Refining a minibinder against a DNA repair methyltransferase

The target is methylated-DNA--protein-cysteine methyltransferase from Malacalcyonacea, a member of a family that repairs alkylated guanine in DNA. The sequence used may cover only one domain of the protein.

Target sequence: MEEVHIVDSPLGHIRITYNNKGIKGVKFTKDPDKTSSVNNPNNENLQLAVKWFEAYFRDPNETKSMKFPTLDMEAHNGKAFMCKVWNVLKDRIGPGQTISYGELAKLCGSPKAARAVGQAMKTNPFTIFVPCHRVINASGEMGNYSSGVDKKQWLLKHEGEDFSTPTK

Starting binder, 86 residues: SLPPLTQEEIMEAHLRFKNAMRRYRRGDLDERERIFREMLELYRRYRDRPRAEQLFRFPLNEAVREALERIAETGDVSEIRRFLEQ

The predicted pose of the binder on its target:
Amino acid sequence: MEEVHIVDSPLGHIRITYNNKGIKGVKFTKDPDKTSSVNNPNNENLQLAVKWFEAYFRDPNETKSMKFPTLDMEAHNGKAFMCKVWNVLKDRIGPGQTISYGELAKLCGSPKAARAVGQAMKTNPFTIFVPCHRVINASGEMGNYSSGVDKKQWLLKHEGEDFSTPTK
Amino acid sequence: SLPPLTQEEIMEAHLRFKNAMRRYRRGDLDERERIFREMLELYRRYRDRPRAEQLFRFPLNEAVREALERIAETGDVSEIRRFLEQ
């Protein structure tokens, strides 16, 4: 059975969809239906996710030592390649790091698949948990983001304030 | 009444408080006082606007947030030193 919990963040409301297998989805939402929000205290993965976001928005470096919630990747009947991209990105590219689409394709074992990596970024069901905001163009330009370029820029600044500051 | 904080204002001010808190944690007593005064100015700018509580919730620890609120209300900046010396 699938349930929804709404949490606040500096970027607005975050909708967490979860079930007994783990977190099914995370998305920013402009129109939260808080009356349907269920904070199930007995769902371990929901509680891990909520605590993770509290720490993340305080300081992303606090999350590096935290237990991570289980993400229900199989709930998103995507191709095996997309799930591989999401897992590789989640496991390998931490706060303060970035990677290009082509480099991520290489890391996933499919060096010519940058366009398919781009499609995986567009369909990312786990906003921030799968950090597609850290995937940038080979040129060094930030590129697009499904939740808007302003949120991507903010997330990158939040994660690497010393790294993202222009040198003069 | 004052207009609510926009999403853009919350996003920008959060980063300012976060960066100030990082410097505050690293600073000696004199540096922490200077940074606290900086945060107090930012706090006063936003505290009376609707949605300000969302702004202060994440980047500040509870002790700093409570001290900012108290000192902004009293206007007694000598309380900064008393807080920092705890």

The site on the target brings together a strand and loop running from Asp8 to Gly12, a helical stretch around Glu54 and Phe57, and another around Trp154 and His158. It thus mixes nonpolar surfaces with charged groups. All structures and binding effects described here are predicted by computation, and none has been measured.

Each round makes one or two changes to the template, the best design so far, and compares the result with it. The starting binder is the first template.

Round 1 makes the change F58L in a binder loop, where Phe58 rests against the target's Asp8, Ser9, Pro10, Glu54 and Phe57. The variant scores below the template and is set aside. It cannot be placed reliably on the target, so its contacts are unknown. Leucine is still hydrophobic, but it may lack the broad, flat face needed to span this patch.

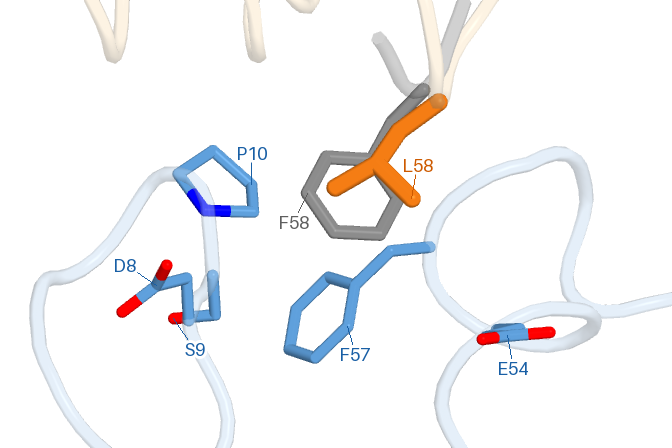
F58L beside target Asp8, Pro10, Glu54 and Phe57, with the old side chain gray, the new one orange and target residues blue. In every panel, a dashed line is a polar contact in that particular model; the text follows the consensus of the predictions, so the two can differ.

Round 2 combines R22K with F58H. Binder Arg22, in helix 1, has no lasting contact with the target, while Phe58 covers the patch just described. The pair is inferior by the score, and the template stays. Again no dependable binding arrangement emerges. Histidine's smaller, more polar ring is a plausible cause, although the two changes are not tested separately.

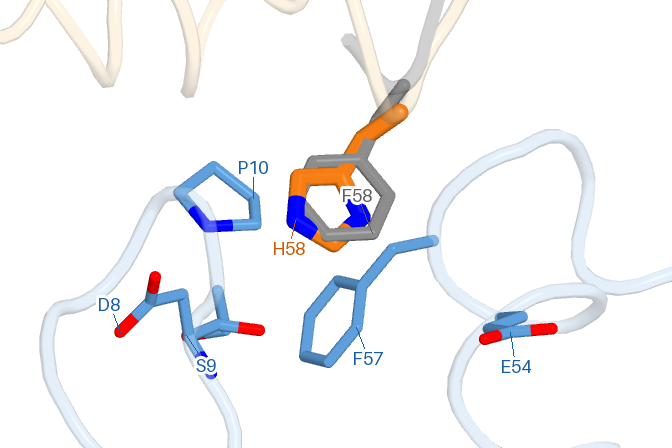
F58H near target Asp8, Ser9, Pro10, Glu54 and Phe57.

Round 3 tries L15I in helix 1, where binder Leu15 lies against the target's Trp154, Lys157 and His158. The modelled interaction gets weaker, so leucine remains. The variant's position on the target is uncertain. Isoleucine has the same atoms as leucine but branches closer to the backbone, which may suit both the helix and the opposing surface less well.

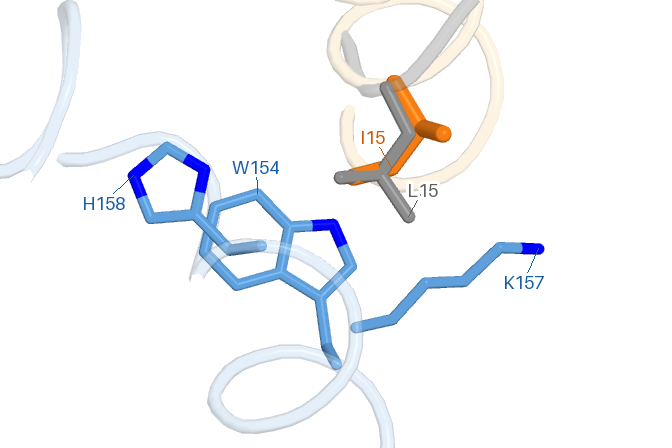
L15I facing target Trp154, Lys157 and His158.

Round 4 introduces R57K in helix 3, where binder Arg57 forms salt bridges with the target's Asp8 and Glu54. This design scores below the template and is dropped. No trustworthy complex is available to inspect. Since lysine keeps the positive charge, the result suggests that arginine's reach and its broad hydrogen-bonding tip also matter.

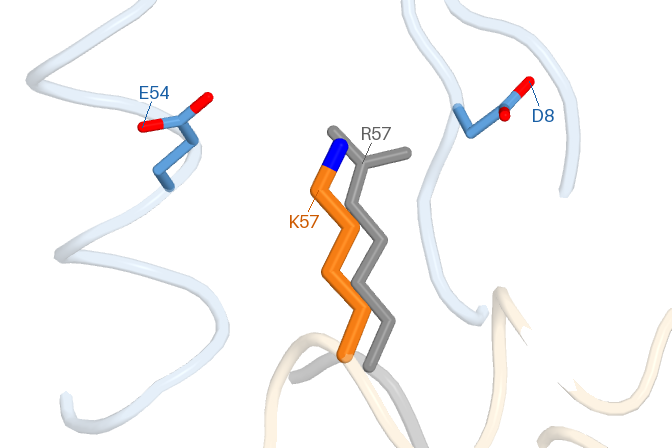
R57K with target Asp8 and Glu54.

Round 5 makes H14F in helix 1. Binder His14 touches the target's Pro10 and Trp154 and hydrogen-bonds to the backbone of target Phe57. The variant is superior by the score and becomes the template. Phe14 gives up the hydrogen bond but keeps Pro10 and Trp154 and also reaches target His158. Meanwhile, binder Phe58 gains contact with target Arg58 and loses Asp8 and Ser9. A nonpolar ring against proline and tryptophan appears to be worth more here than the polar bond.

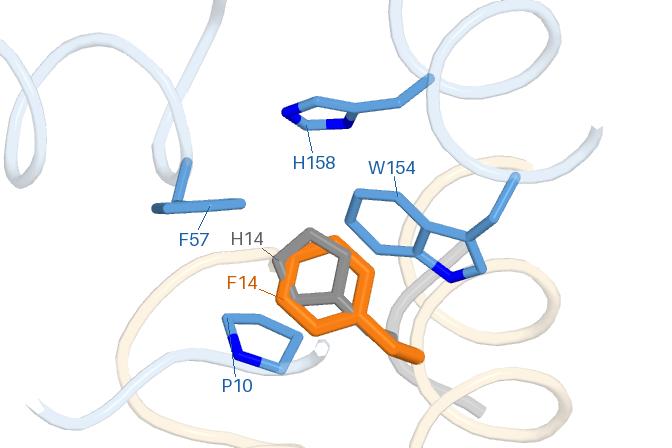
H14F among target Pro10, Phe57, Trp154 and His158.

Round 6 tests M11V, also in helix 1. Binder Met11 nestles against the target's Leu11, Asp150, Lys151 and Trp154, and its backbone hydrogen-bonds to that tryptophan. The modelled interaction gets much weaker, and methionine is kept. The variant has no reliable placement, but short, branched valine probably cannot fill the space that a long, flexible methionine occupies. It is also less comfortable in a helix.

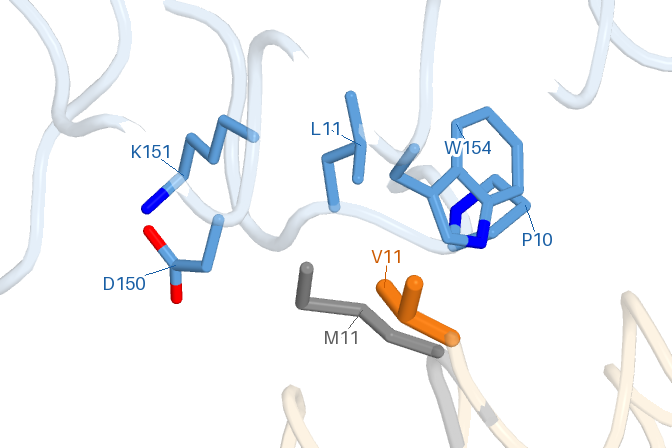
M11V, overlaid on the earlier design's pose, near target Leu11, Asp150, Lys151 and Trp154.

Round 7 pairs F14Y with F58I. Binder Phe14 contacts target Pro10, Trp154 and His158, and binder Phe58 contacts target Pro10, Glu54, Phe57 and Arg58. By the score the result is inferior, so neither change is retained. Tyr14 hydrogen-bonds to the backbone of target Phe57 but loses His158. Ile58 touches only target Arg58, and binder Arg57 loses its salt bridge to target Glu54. Reduced coverage at position 58 would fit the earlier leucine result, though either change could contribute.

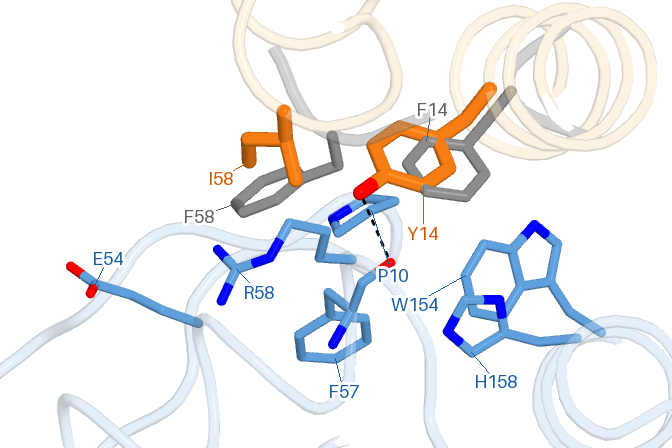
F14Y and F58I with target Pro10, Glu54, Phe57, Arg58, Trp154 and His158.

Round 8 makes F58W, replacing the same binder ring that lies on target Pro10, Glu54, Phe57 and Arg58. The modelled interaction gets stronger, and this design is the new template. Trp58 spreads over the target's Asp8, Ser9, Pro10, Glu54 and Phe57 and hydrogen-bonds to Glu54. Tryptophan probably suits this mixed surface because it supplies both a wide aromatic face and a ring NH that can bond to a carboxylate.

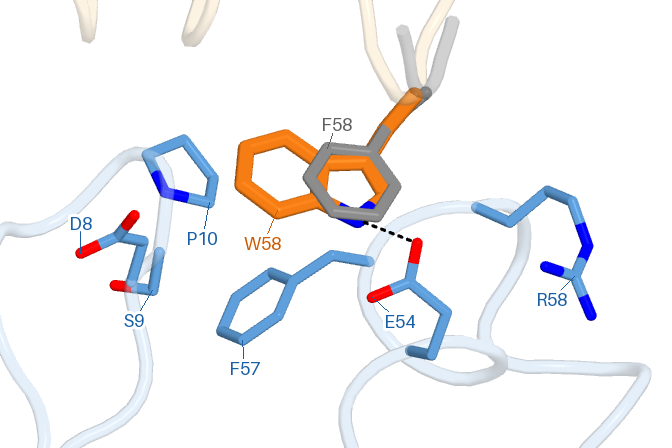
F58W against target Asp8, Ser9, Pro10, Glu54, Phe57 and Arg58.

Round 9 tries R57Y, where binder Arg57 now makes a salt bridge with target Glu54. The variant scores below the template and is discarded. Tyr57 touches Glu54 and hydrogen-bonds to it, but the charge pairing is gone, as is the bond from binder Trp58 to that glutamate. A neutral hydrogen bond seems a poor trade for these interactions.

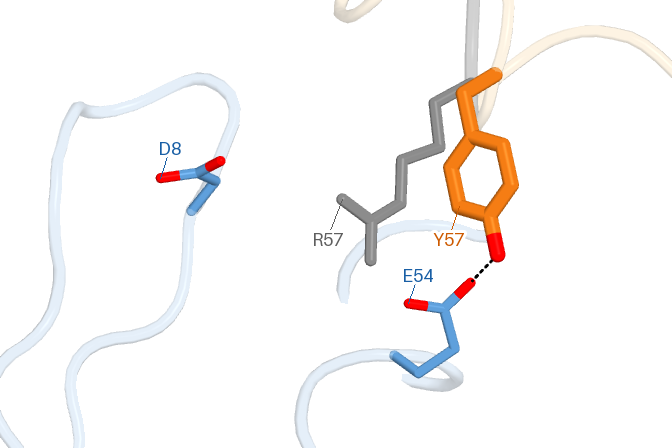
R57Y beside target Asp8 and Glu54.

Round 10 brings together G27A in a binder loop and A63E in helix 4. Neither original residue consistently touches the target. The design scores above the template, and both changes carry forward. The new residues make no regular contact either, so the contacts do not explain the gain. An effect on the binder's own fold or charge is possible.

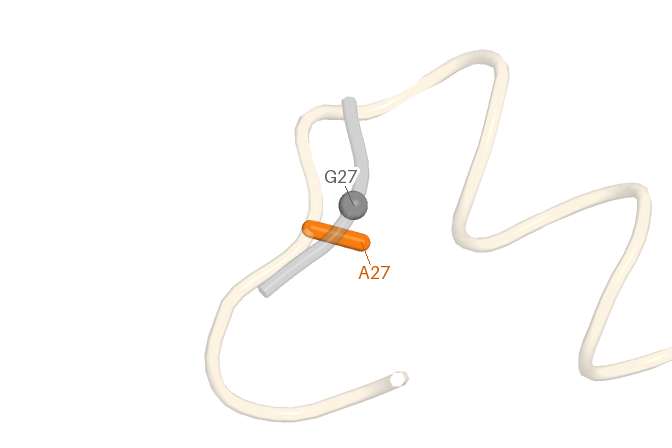
G27A in the binder, with no target residue near enough to draw.

Round 11 combines L15I with W58Y. Binder Leu15 rests on target Trp154 and Lys157, while Trp58 covers its patch, now including target Arg58, and bonds to Glu54. The pair is far inferior by the score, leaving the template in place. Ile15 keeps the same partners. Tyr58 keeps the hydrogen bond but loses target Asp8 and Ser9, although binder Gln54 now touches Ser9. The smaller ring may cost useful coverage, and L15I is already unfavorable alone in round 3, so both may play a part.

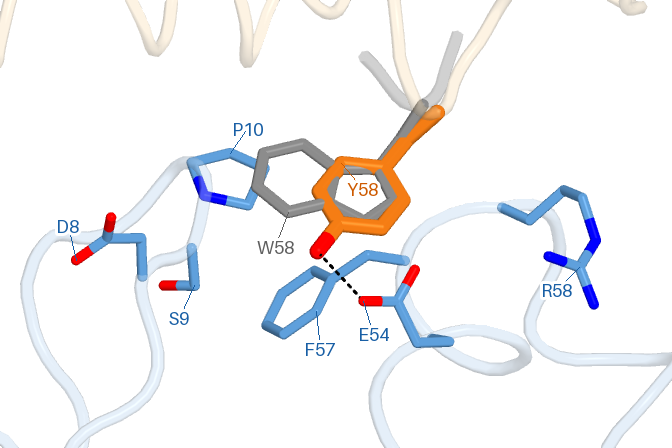
W58Y near target Asp8, Ser9, Pro10, Glu54, Phe57 and Arg58.

Round 12 makes I10L and L15Q in helix 1, where binder Ile10 leans on target Pro10 and Leu15 on target Trp154 and Lys157. The modelled interaction gets far weaker, and both changes are dropped. Leu10 only grazes the proline, while Gln15 retains leucine's neighbors. Looser packing at one position and a polar amide against tryptophan at the other could each be responsible.

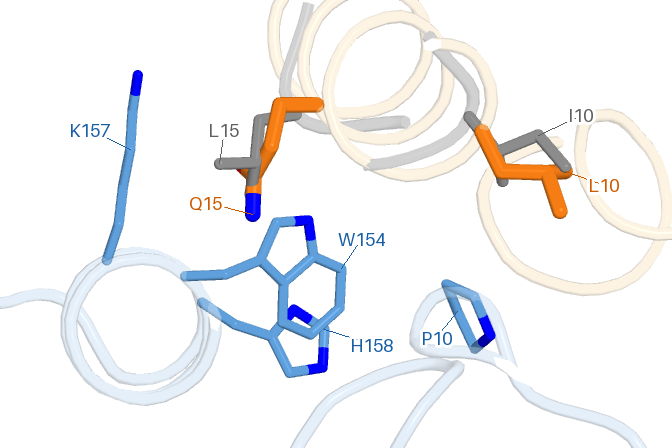
I10L and L15Q with target Pro10, Trp154, Lys157 and His158.

Round 13 tests W58K. Binder Trp58 spans the target from Asp8, Ser9 and Pro10 across to Glu54, Phe57 and Arg58. This variant scores far below the template, so tryptophan stays. The prediction settles on no convincing complex. Lysine might seem a natural partner for the nearby acidic residues, but its charge apparently cannot replace a large ring.

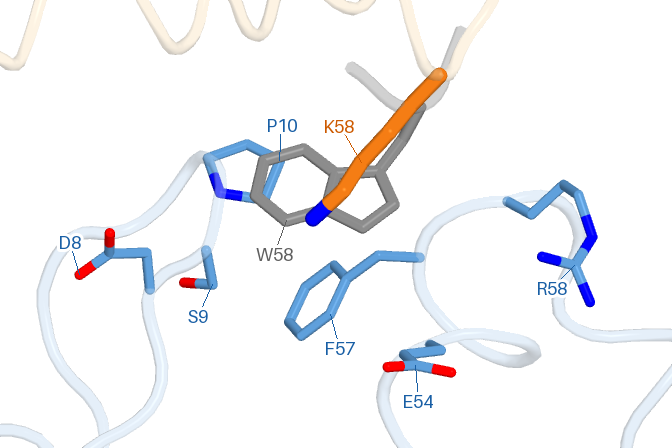
W58K among target Asp8, Pro10, Glu54 and Phe57.

Round 14 pairs Q7R with R57M. Binder Gln7, in helix 1, hydrogen-bonds to the backbone of target Pro10 and touches Leu11, while binder Arg57 pairs with target Glu54. By the score the design is greatly inferior, and it is not kept. Arg7 adds a bond to the backbone of target Ser9 and a contact with Gly12. Met57, however, has no stable partner, and binder Trp58 loses both its bond and its packing with Glu54. Losses around that glutamate probably outweigh the additions, though Q7R is never tested alone.

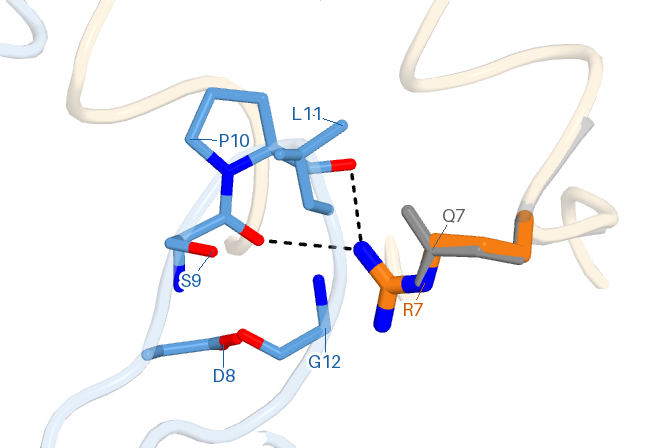
Q7R beside the target segment from Asp8 to Gly12.

Round 15 introduces A67V and E69D in helix 4, where binder Ala67 and Glu69 make no sustained contact with the target. The variant is superior by the score and takes over as the template. Neither new residue engages the target, but binder Gln54, in helix 3, now touches target Asp8. A small adjustment of the binder's helices could be involved, though the contacts do not reveal which change matters.

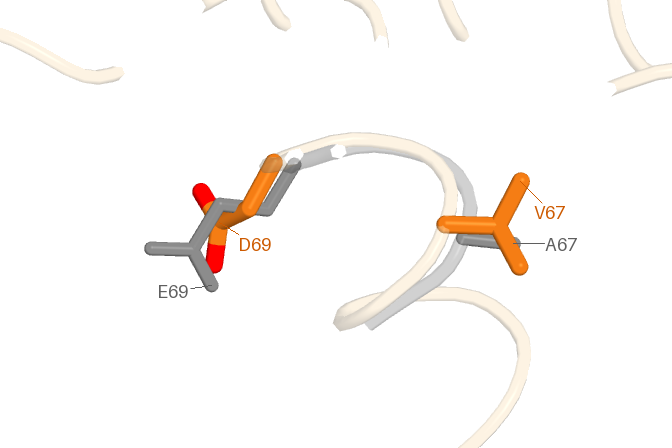
A67V and E69D in the binder, with no target residue close enough to show.

Round 16 makes K18Y in helix 1. Binder Lys18 lies against target His158 and hydrogen-bonds to both its backbone and its side chain. The variant scores about level with the template, which is retained. Tyr18 still touches His158 but forms no hydrogen bond. Binder Gln54 loses target Asp8, and binder Trp58 loses target Arg58. Ring packing may offset these losses, or the lost interactions may be worth little.

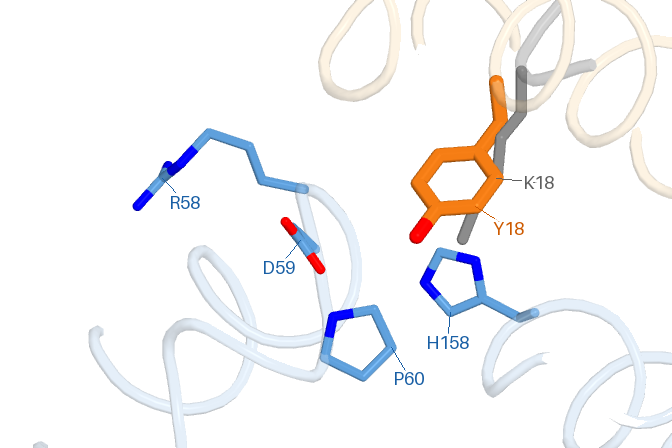
K18Y near target Arg58, Asp59, Pro60 and His158.

Round 17 combines L15Y with K18R. Binder Leu15 contacts target Trp154, Lys157 and His158, and Lys18 bonds to that histidine. The modelled interaction gets much weaker, so the template stands. Arg18 preserves lysine's interactions, whereas Tyr15 loses Trp154. This points to a poor fit for the bulkier tyrosine, without excluding a cost from arginine.

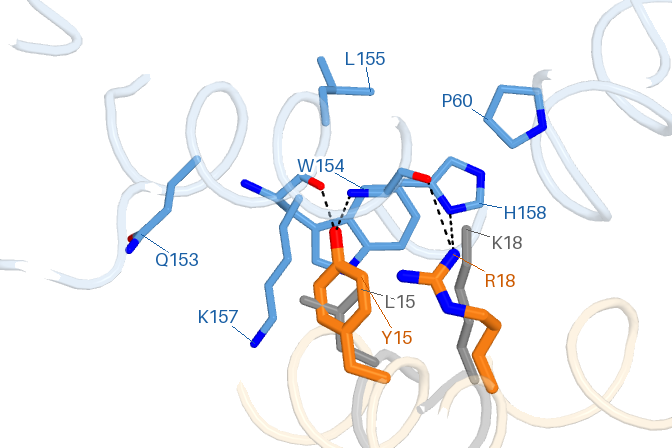
L15Y and K18R facing target Trp154, Lys157 and His158.

The best design overall is the template from round 15, carrying H14F, G27A, F58W, A63E, A67V and E69D. It scores far above the starting binder, and its interface is predicted with confidence.

Final sequence: SLPPLTQEEIMEAFLRFKNAMRRYRRADLDERERIFREMLELYRRYRDRPRAEQLFRWPLNEEVREVLDRIAETGDVSEIRRFLEQ

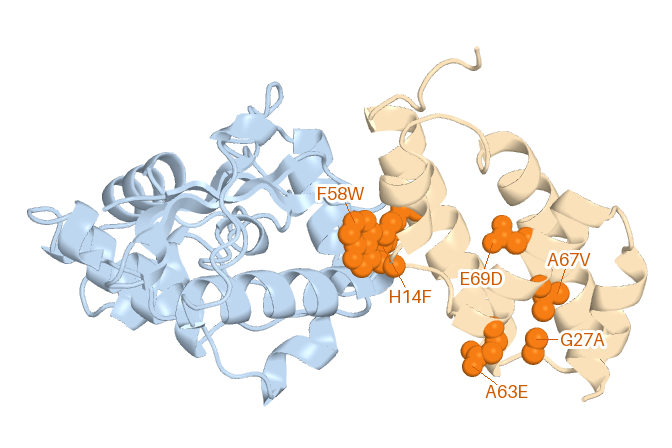
The final complex, with the target pale blue, the binder pale orange and side chains that differ from the start as orange spheres.

The predictions favor a binder that lays well-fitted nonpolar side chains from helix 1 across the target's Pro10, Leu11 and Trp154. That means a long methionine at binder position 11, phenylalanine at 14 and leucine at 15, with Ile10 alongside. Valine at 11 and isoleucine at 15 are best avoided, and glutamine and tyrosine at 15 are suspect, although tested only in pairs. Binder Gln7 and Lys18 supply hydrogen bonds, but position 18 also tolerates tyrosine.

Around the target's Asp8 and Glu54, the predictions favor arginine at binder position 57 for a salt bridge, and tryptophan at 58 for broad coverage with a hydrogen bond. Every design that replaces that arginine, even with lysine, or shrinks the side chain at 58 scores below its template. With these anchors preserved, changes away from the interface can further improve predicted binding, for reasons the contacts leave open.